Side-chain replacements in a minibinder for the glycine cleavage system H protein

The target was a bacterial glycine cleavage system H protein.

Target sequence: MDQSTLRYAKSHEWVALDGTTATIGITTFAAEQLGDITFLELPKVGKVLAAGDEIGIVESVKSTSPIYAPVSGTVTAVNDAAIKDTELIKNDSFGAGWFLKLTLAAGAGVDHLMTKAQYDEQLASEGH

Starting binder sequence: SKSLFYQTKRAILKAQLNELKRLLHEYKRKSRENSAAGDDAATARDNATVAAIQEIYGIIKQPFNAVERELA

Backbone model:
Amino acid sequence: MDQSTLRYAKSHEWVALDGTTATIGITTFAAEQLGDITFLELPKVGKVLAAGDEIGIVESVKSTSPIYAPVSGTVTAVNDAAIKDTELIKNDSFGAGWFLKLTLAAGAGVDHLMTKAQYDEQLASEGH
Amino acid sequence: SKSLFYQTKRAILKAQLNELKRLLHEYKRKSRENSAAGDDAATARDNATVAAIQEIYGIIKQPFNAVERELA
């Protein structure tokens, strides 16, 4: 996966577009900050999401963090492999560690999200 | 063989870490439910259990990481 083509939320979700299908996960930086991930709670297939909604939870040994929808759409798939083997989330954050797929809502897009360069700048400005 | 010994040790430690992850999730969930219900005593017990599991996880993680280095 080419990370430079992705869009990024401040809360560290990434979005890959393929037509009207969005694939969503968290960055390797976010996964490393969490430490050992213990549980991943994701919405059910068919759930309608609005951008900014709290849609799930990533639990680690040390902390629990919400997952926010980066775009509006309807859930079409969840990654059962990552739920069963949460090490995938850290070990292959932009590949096998993806979280869910959406069909974008009508008129939804990614223009409100950061490019990779903007995301990297945010990480640098936060001392990372 | 030495490799079989480390592979077996890895499998046992991984199973223990996986069970601790399952328990950690269970008691974090119980804590949230009891807190939402206003049951402060149950919440405190769940939080103490979470803290104990976190400590034990750290203890088991160390030899697991050592075995990973031996097999690398």
């Amino acid at each position: 996966m080419d990370q430079s083509t992705l869009r990024y939320a401040k809360s560290h979700e990434w979005v890959a577009l393929d037509g009207t299908t969005a694939t969503i996960g968290i960055t390797t930086f976010a996964a490393e900050q969490l430490g050992d991930i213990t549980f991943l709670e994701l919405p059910k297939v068919g759930k309608v999401l609005a951008a900014g909604d709290e849609i799930g939870i990533v639990e680690s040994v040390k902390s629990t963090s919400p997952i926010y929808a980066p775009v509006s759409g309807t859930v079409t798939a969840v990654n059962d492999a990552a739920i069963k083997d949460t090490e995938l989330i850290k070990n292959d954050s932009f590949g096998a560690g993806w979280f869910l797929k959406l069909t974008l809502a009508a008129g939804a897009g990614v223009d409100h999200l950061m490019t990779k360069a903007q995301y990297d700048e945010q990480l640098a400005s936060e001392g990372h | 063989s030495k490799s079989l010994f480390y592979q077996t040790k890895r499998a046992i430690l991984k199973a223990q870490l996986n069970e601790l992850k399952r328990l950690l999730h269970e008691y974090k969930r119980k804590s949230r439910e009891n807190s939402a219900a206003g049951d402060d005593a149950a919440t405190a017990r769940d939080n103490a259990t979470v803290a104990a599991i976190q400590e034990i996880y750290g203890i088991i993680k160390q030899p697991f990481n050592a075995v990973e280095r031996e097999l690398a």

All structures, and all judgments of whether a change strengthened, weakened or preserved binding, came from computation rather than measurement.

Step 1. Binding was evaluated for K21R, which was predicted to hurt it. Lys21, in the binder's first helix, had rested against the target's strand residue Thr38. With arginine there, the complex could not be modelled reliably. Since the positive charge was preserved, the bulkier guanidinium group may have been the difficulty.

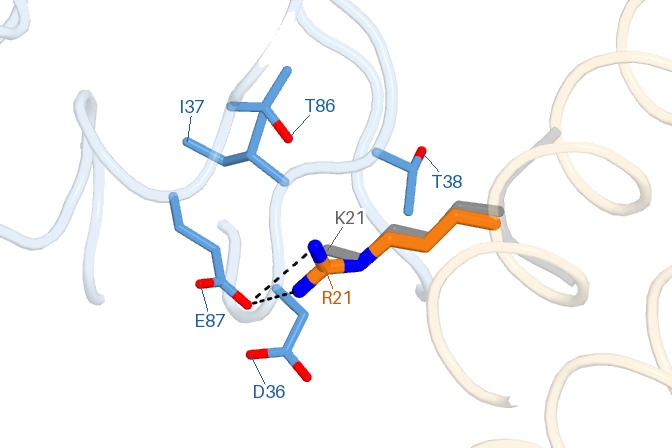
K21R near the target's Thr38, Thr86 and Glu87, with the old side chain in gray, the new one in orange and target residues in blue. These views use one predicted model apiece and draw its polar contacts as dashes; some don't hold up in repeat predictions, and the text doesn't count them.

Step 2. With Y57W in the binder, the complex was expected to be more stable. Tyr57, in the second helix, had hydrogen-bonded to the target's Asp36 and lain against both Asp36 and Val61, which sit in loops. Tryptophan kept these interactions and also reached Thr38. Its larger ring system probably covered more surface while still offering a hydrogen-bond donor. This became the best design so far.

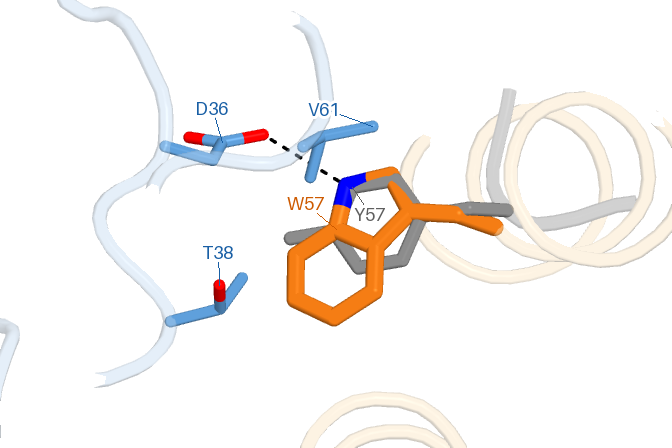
Y57W with the target's Asp36, Thr38 and Val61.

Step 3. For L24I, the calculation gave weaker binding to the target. In the best design so far, Leu24 of the first helix touched both Thr38 and Val61 on the target. Isoleucine held only Val61, and the binder's Trp57 also lost touch with Thr38. Moving the branch closer to the backbone apparently spoiled the fit, although the side chain was no smaller. Leucine was kept.

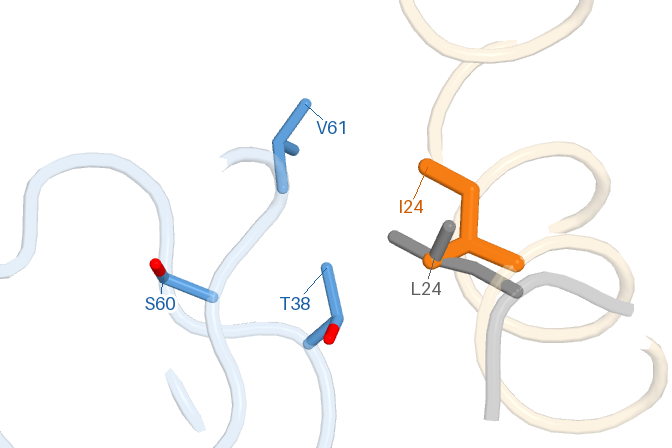
L24I with the target's Thr38, Ser60 and Val61.

Step 4. The replacement L24V was assessed and predicted to impair binding. Valine met the target's Thr38 but not Val61, while the binder's Trp57 lost both its hydrogen bond to Asp36 and its contact with Thr38. Neither beta-branched side chain had spanned the patch as leucine did, and both had disturbed Trp57, suggesting that positions 24 and 57 fitted the target as a unit.

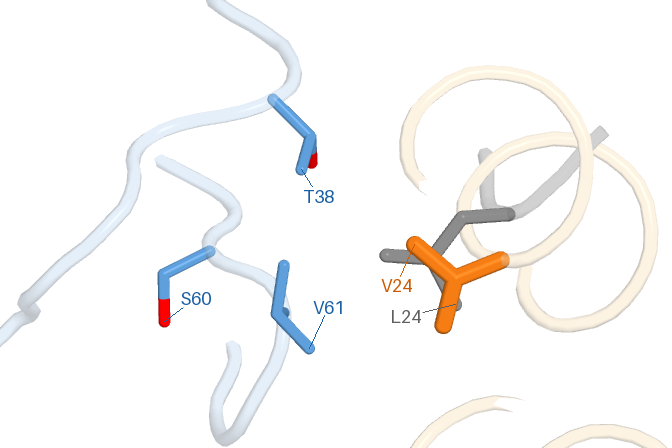
L24V with the target's Thr38, Ser60 and Val61.

Step 5. Once the binder acquired H25Y, the modelled complex was less stable. His25, in the first helix, had lain against the target's strand residues Phe39 and Glu59 and formed a hydrogen bond with the latter. Tyrosine retained only Phe39. An aromatic ring evidently sufficed for that contact, but the compact imidazole seemed better shaped to present a donor to Glu59. Histidine stayed.

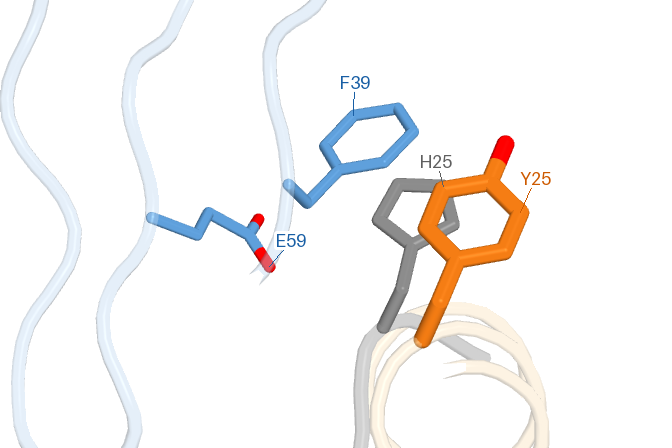
H25Y with the target's Phe39 and Glu59.

Step 6. The computed result for W57K was much weaker binding. The binder's Trp57 had covered the target's Asp36, Thr38 and Val61, and the lysine variant yielded no dependable bound arrangement. Lysine could in principle have paired with Asp36, but a thin, flexible chain was probably a poor substitute for the broad face of tyrosine or tryptophan. Trp57 was retained.

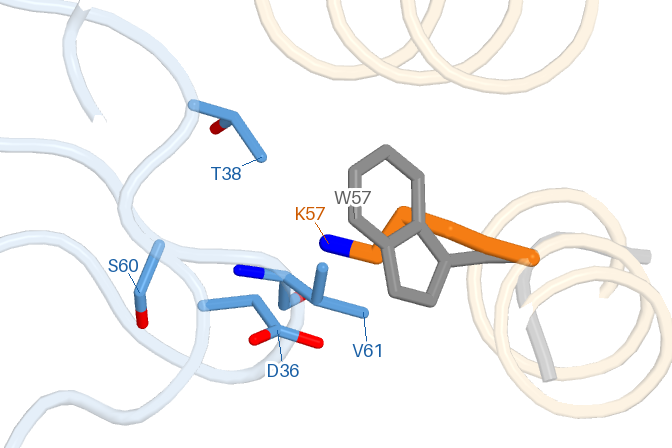
W57K, overlaid on the earlier design's pose, with the target's Asp36, Thr38 and Val61.

Step 7. L24R was evaluated and predicted to hurt binding severely. With arginine in place of the binder's leucine, the position of the binder on the target became uncertain. A long, charged side chain presumably suited neither the space nor the nonpolar surface offered by the target's Val61 and the methyl group of Thr38. The replacement was dropped.

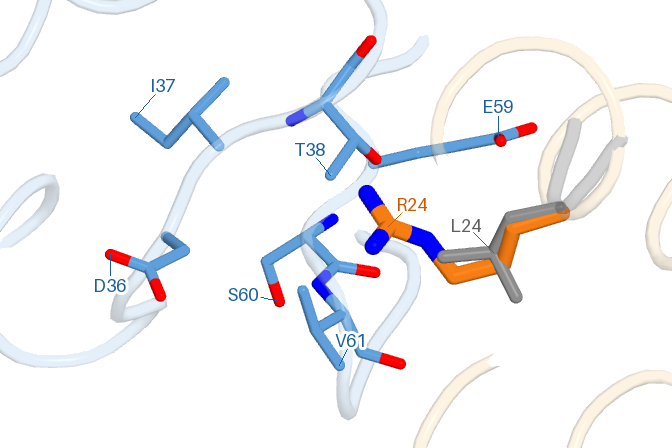
L24R, overlaid on the earlier design's pose, with the target's Asp36, Thr38, Glu59 and Val61.

Step 8. Given R32Y, the complex was expected to be about as stable as before. Arg32, in the binder's first helix, had formed a salt bridge with the target's Glu59, whereas tyrosine made no persistent contact with the target. The bridge therefore seemed to contribute little, as is common for ion pairs exposed to water. With no clear gain, arginine remained.

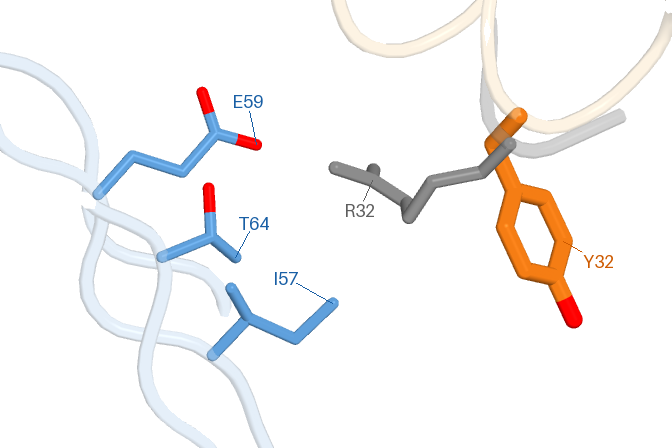
R32Y with the target's Ile57, Glu59 and Thr64.

Step 9. For K28Q+Q54N, the calculation indicated far weaker binding. Lys28, in the binder's first helix, had hydrogen-bonded to the target backbone at Ser60 and Ser63. Gln54, in the second helix, had bonded to the backbone of Val61 and leaned against that residue. No trustworthy complex emerged for the variant. Both new side chains were shorter and may have fallen short of the backbone, but their effects could not be separated. Neither was adopted.

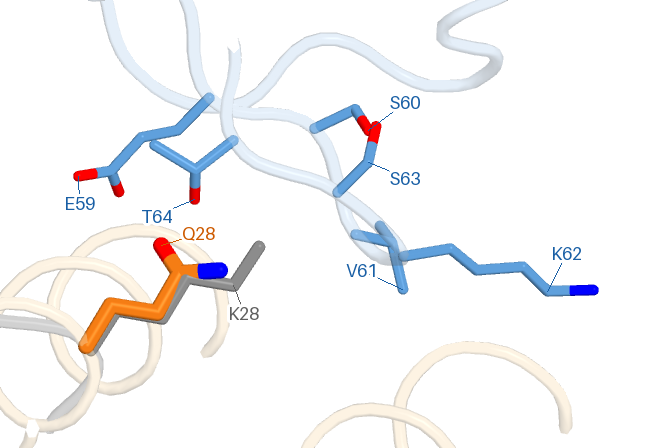
K28Q, overlaid on the earlier design's pose, with the target's Ser60, Val61 and Ser63.

Step 10. Binding was assessed for K21S+L24W, which was predicted to damage it greatly. In the best design so far, Lys21 touched the target's Thr38 and hydrogen-bonded to Thr86, while Leu24 spanned Thr38 and Val61. The variant could not be placed on the target with confidence. Serine lacked the reach of lysine and tryptophan may have crowded the leucine site, so either could have been responsible. The pair was discarded.

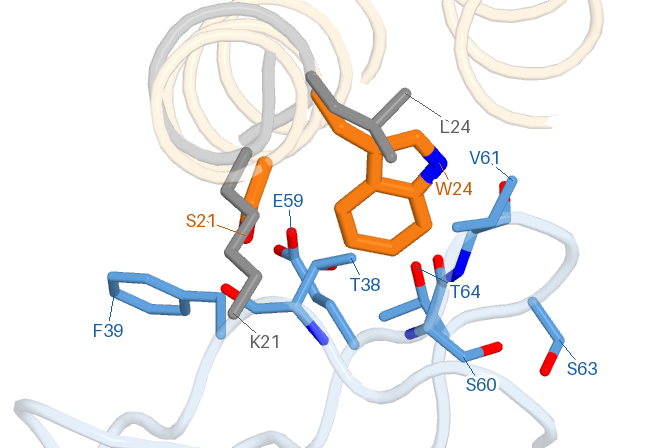
K21S+L24W, overlaid on the earlier design's pose, with the target's Thr38, Phe39 and Val61.

Step 11. With K21L+L24T, the complex was predicted to be much less stable. Again no reliable binding arrangement was found. Leucine at binder position 21 could not donate a hydrogen bond to the target's Thr86, and threonine at 24 combined the beta branching of valine with a polar hydroxyl. Both were plausible liabilities, though neither was tested alone, and the original residues stayed.

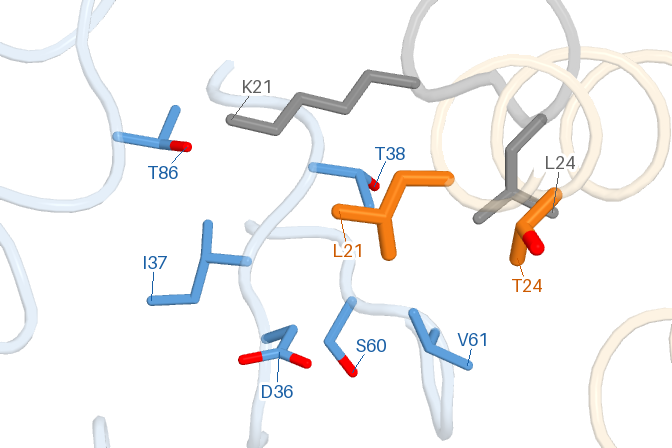
K21L+L24T with the target's Thr38, Val61 and Thr86.

Step 12. The computed outcome of K14H+K21Y was weaker binding. In the binder's first helix, Lys14 had formed a salt bridge with the target's Glu87; histidine instead touched and hydrogen-bonded to Asp85. Tyr21 kept the contact with Thr38 but not the bond to Thr86. Elsewhere, the binder's Arg10 paired with Asp85, Lys28 bonded to the Val61 backbone and Lys61 met the surface of Asp36. However, Arg32 lost its bridge to Glu59, and Trp57 lost its Asp36 hydrogen bond and its Thr38 contact. The new interactions apparently did not repay the losses, and the pair was rejected without either replacement being singled out.

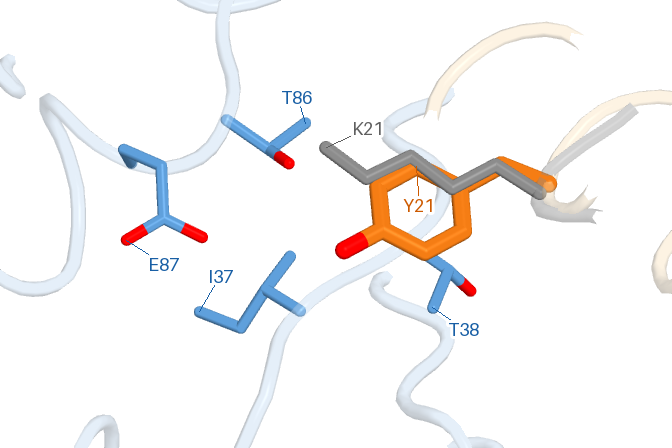
K21Y with the target's Thr38, Thr86 and Glu87.

Step 13. Evaluation of Q54E predicted that it hurt binding. Glutamate still lay against the target's Val61 but lost the hydrogen bond to its backbone, and a new bond from the binder's Lys28 to that backbone did not compensate. The two side chains are nearly identical in shape, but only glutamine carries an amide donor, which pointed to that group as important. Gln54 was kept.

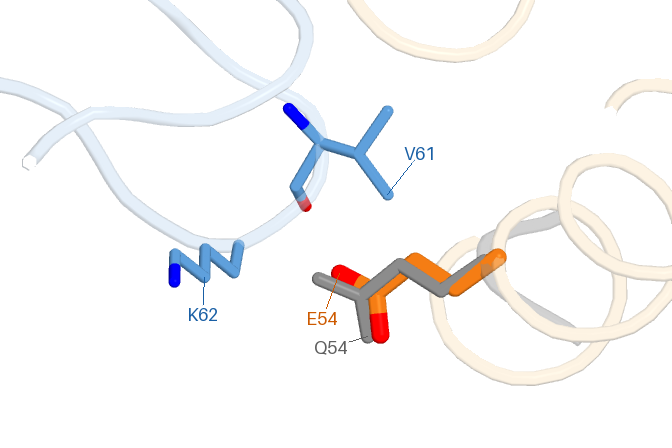
Q54E with the target's Val61 and Lys62.

Step 14. When the binder carried L24F, the complex was expected to be far less stable. Phenylalanine preserved the nonpolar character of the side chain facing the target's Thr38 and Val61, yet no convincing bound structure resulted. The rigid ring was probably too bulky. Together with the isoleucine and valine results, this suggested that the site selected for shape as well as hydrophobicity, and leucine remained.

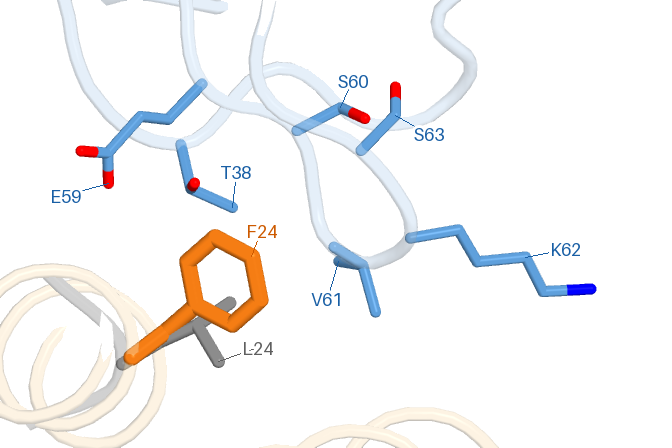
L24F, overlaid on the earlier design's pose, with the target's Thr38, Ser60 and Val61.

Step 15. For Q54Y, the computation gave much weaker binding. The way the variant sat on the target could not be established. Tyrosine can donate a hydrogen bond, but its hydroxyl lies at the far end of a rigid ring and probably could not meet the target's Val61 backbone as the glutamine amide had. The binder kept glutamine.

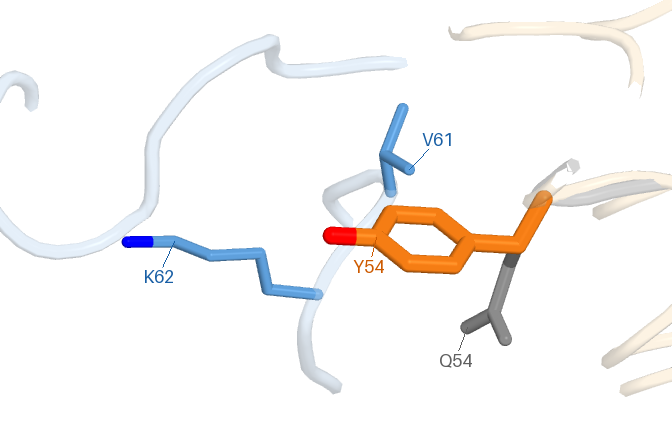
Q54Y with the target's Val61 and Lys62.

Step 16. K21I was examined and predicted to impair binding. Isoleucine maintained contact with the target's Thr38 but gave up the hydrogen bond to Thr86. The binder also lost the Lys14 bridge to Glu87, the close fit of His25 against Glu59 and the Trp57 contact with Thr38. Since arginine had also fared poorly, the site seemed to prefer lysine's particular combination of a slender chain and a small polar tip. Lys21 stayed.

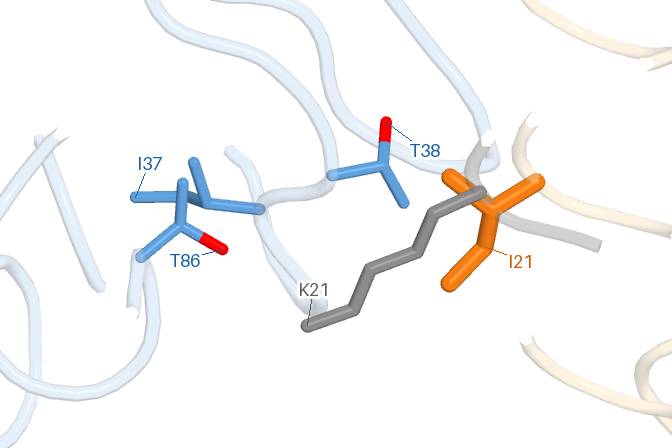
K21I with the target's Ile37, Thr38 and Thr86.

Step 17. With K28D in place, the complex was predicted to be much less stable. The binder's lysine had donated hydrogen bonds to the target backbone at Ser60 and Ser63, and the aspartate variant gave no credible model of the complex. Aspartate is short, lacks a side-chain donor and would have brought negative charge near the target's Glu59, any of which might have mattered. It was not carried forward.

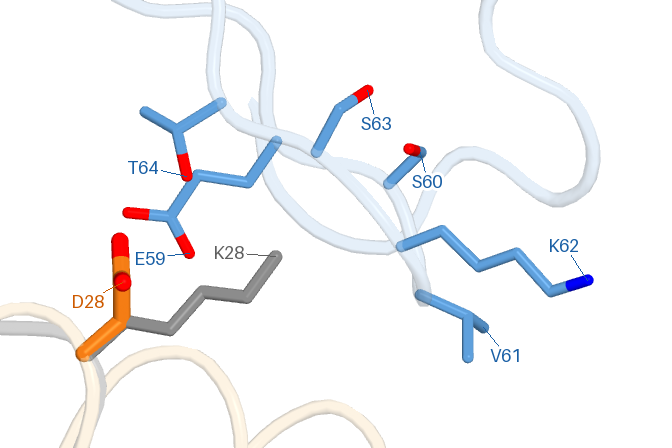
K28D, overlaid on the earlier design's pose, with the target's Glu59, Ser60 and Ser63.

Step 18. The calculation for K28Y indicated tighter binding. Tyrosine preserved the hydrogen bonds to the target backbone at Ser60 and Ser63, added one at Val61, and settled against Glu59, Ser63 and Thr64. Position 28 thus seemed to need reach and a donor rather than positive charge, with the ring supplying extra contact surface. Meanwhile the binder's Lys14 lost its salt bridge to Glu87, and Lys61 switched from Asp36 to Glu87. This became the best design so far.

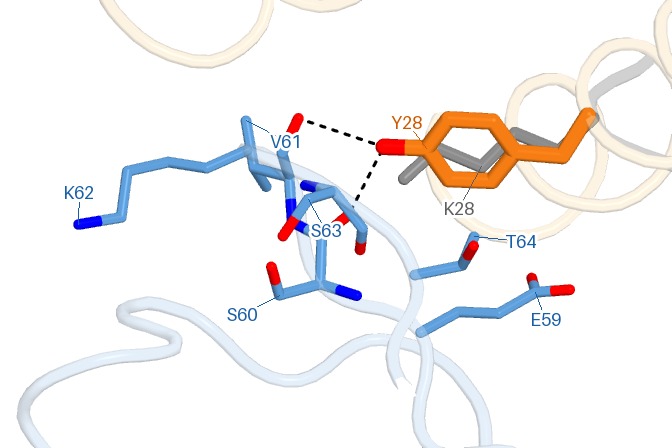
K28Y with the target's Glu59, Ser60, Val61, Ser63 and Thr64.

Step 19. Binding was evaluated for E26I+V67A, which was predicted to help it. Neither position 26 in the binder's first helix nor position 67 in its second touched the target consistently, before or after. The only change at the interface was the loss of the bridge from the binder's Lys61 to the target's Glu87, so the contacts did not explain the gain. An effect on the binder's own helices was possible, but could not be assigned to either replacement. Both were carried forward.

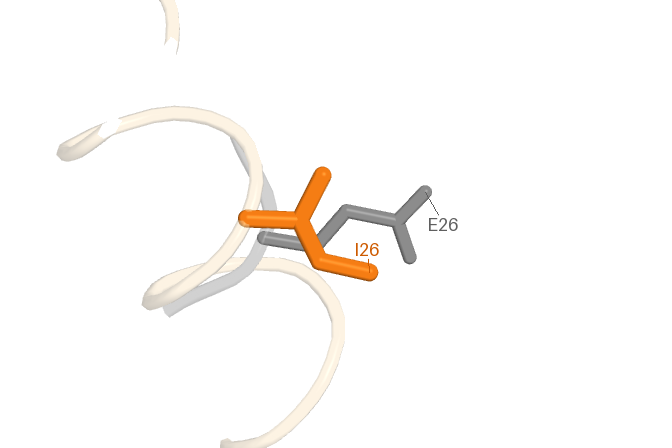
E26I, with no target residue close enough to be drawn.

The best design overall was that of step 19, which carried E26I+K28Y+Y57W+V67A. It was predicted to bind far better than the starting design, and its interface was modelled with confidence.

Final binder sequence: SKSLFYQTKRAILKAQLNELKRLLHIYYRKSRENSAAGDDAATARDNATVAAIQEIWGIIKQPFNAAERELA

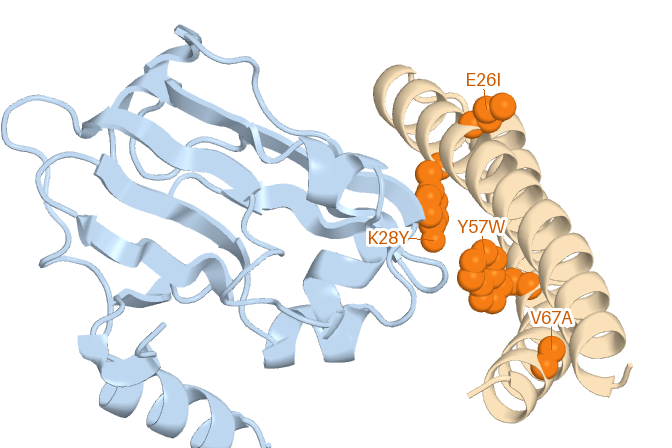
The whole final complex, with the target in pale blue, the binder in pale orange and the side chains that differ from the start as orange spheres.

The predictions favored a binder that gripped the target around Val61 with side chains combining close fit and hydrogen bonding. At binder position 57, tryptophan served best, bonding to Asp36 while covering Thr38 and Val61. At 28, tyrosine engaged the target backbone at Ser60, Val61 and Ser63 and lay against the flanking strands. Position 54 called for the amide of glutamine at the Val61 backbone, position 25 for a histidine meeting both Phe39 and Glu59, and position 21 for a lysine along Thr38. Leucine was preferred to every alternative tried at 24, although it was not among the direct contacts in the final model.

Salt bridges appeared to matter less: the one from the binder's Arg32 to Glu59 could be removed with little predicted effect, and those from Lys14 and Lys61 disappeared as the design improved. The predictions argued against beta-branched, aromatic or charged residues at binder position 24, acidic residues at 28 or 54, tyrosine at 25 or 54, lysine at 57, and even a conservative substitute for Lys21. Added aromatic surface was favored only where the existing hydrogen bonds survived.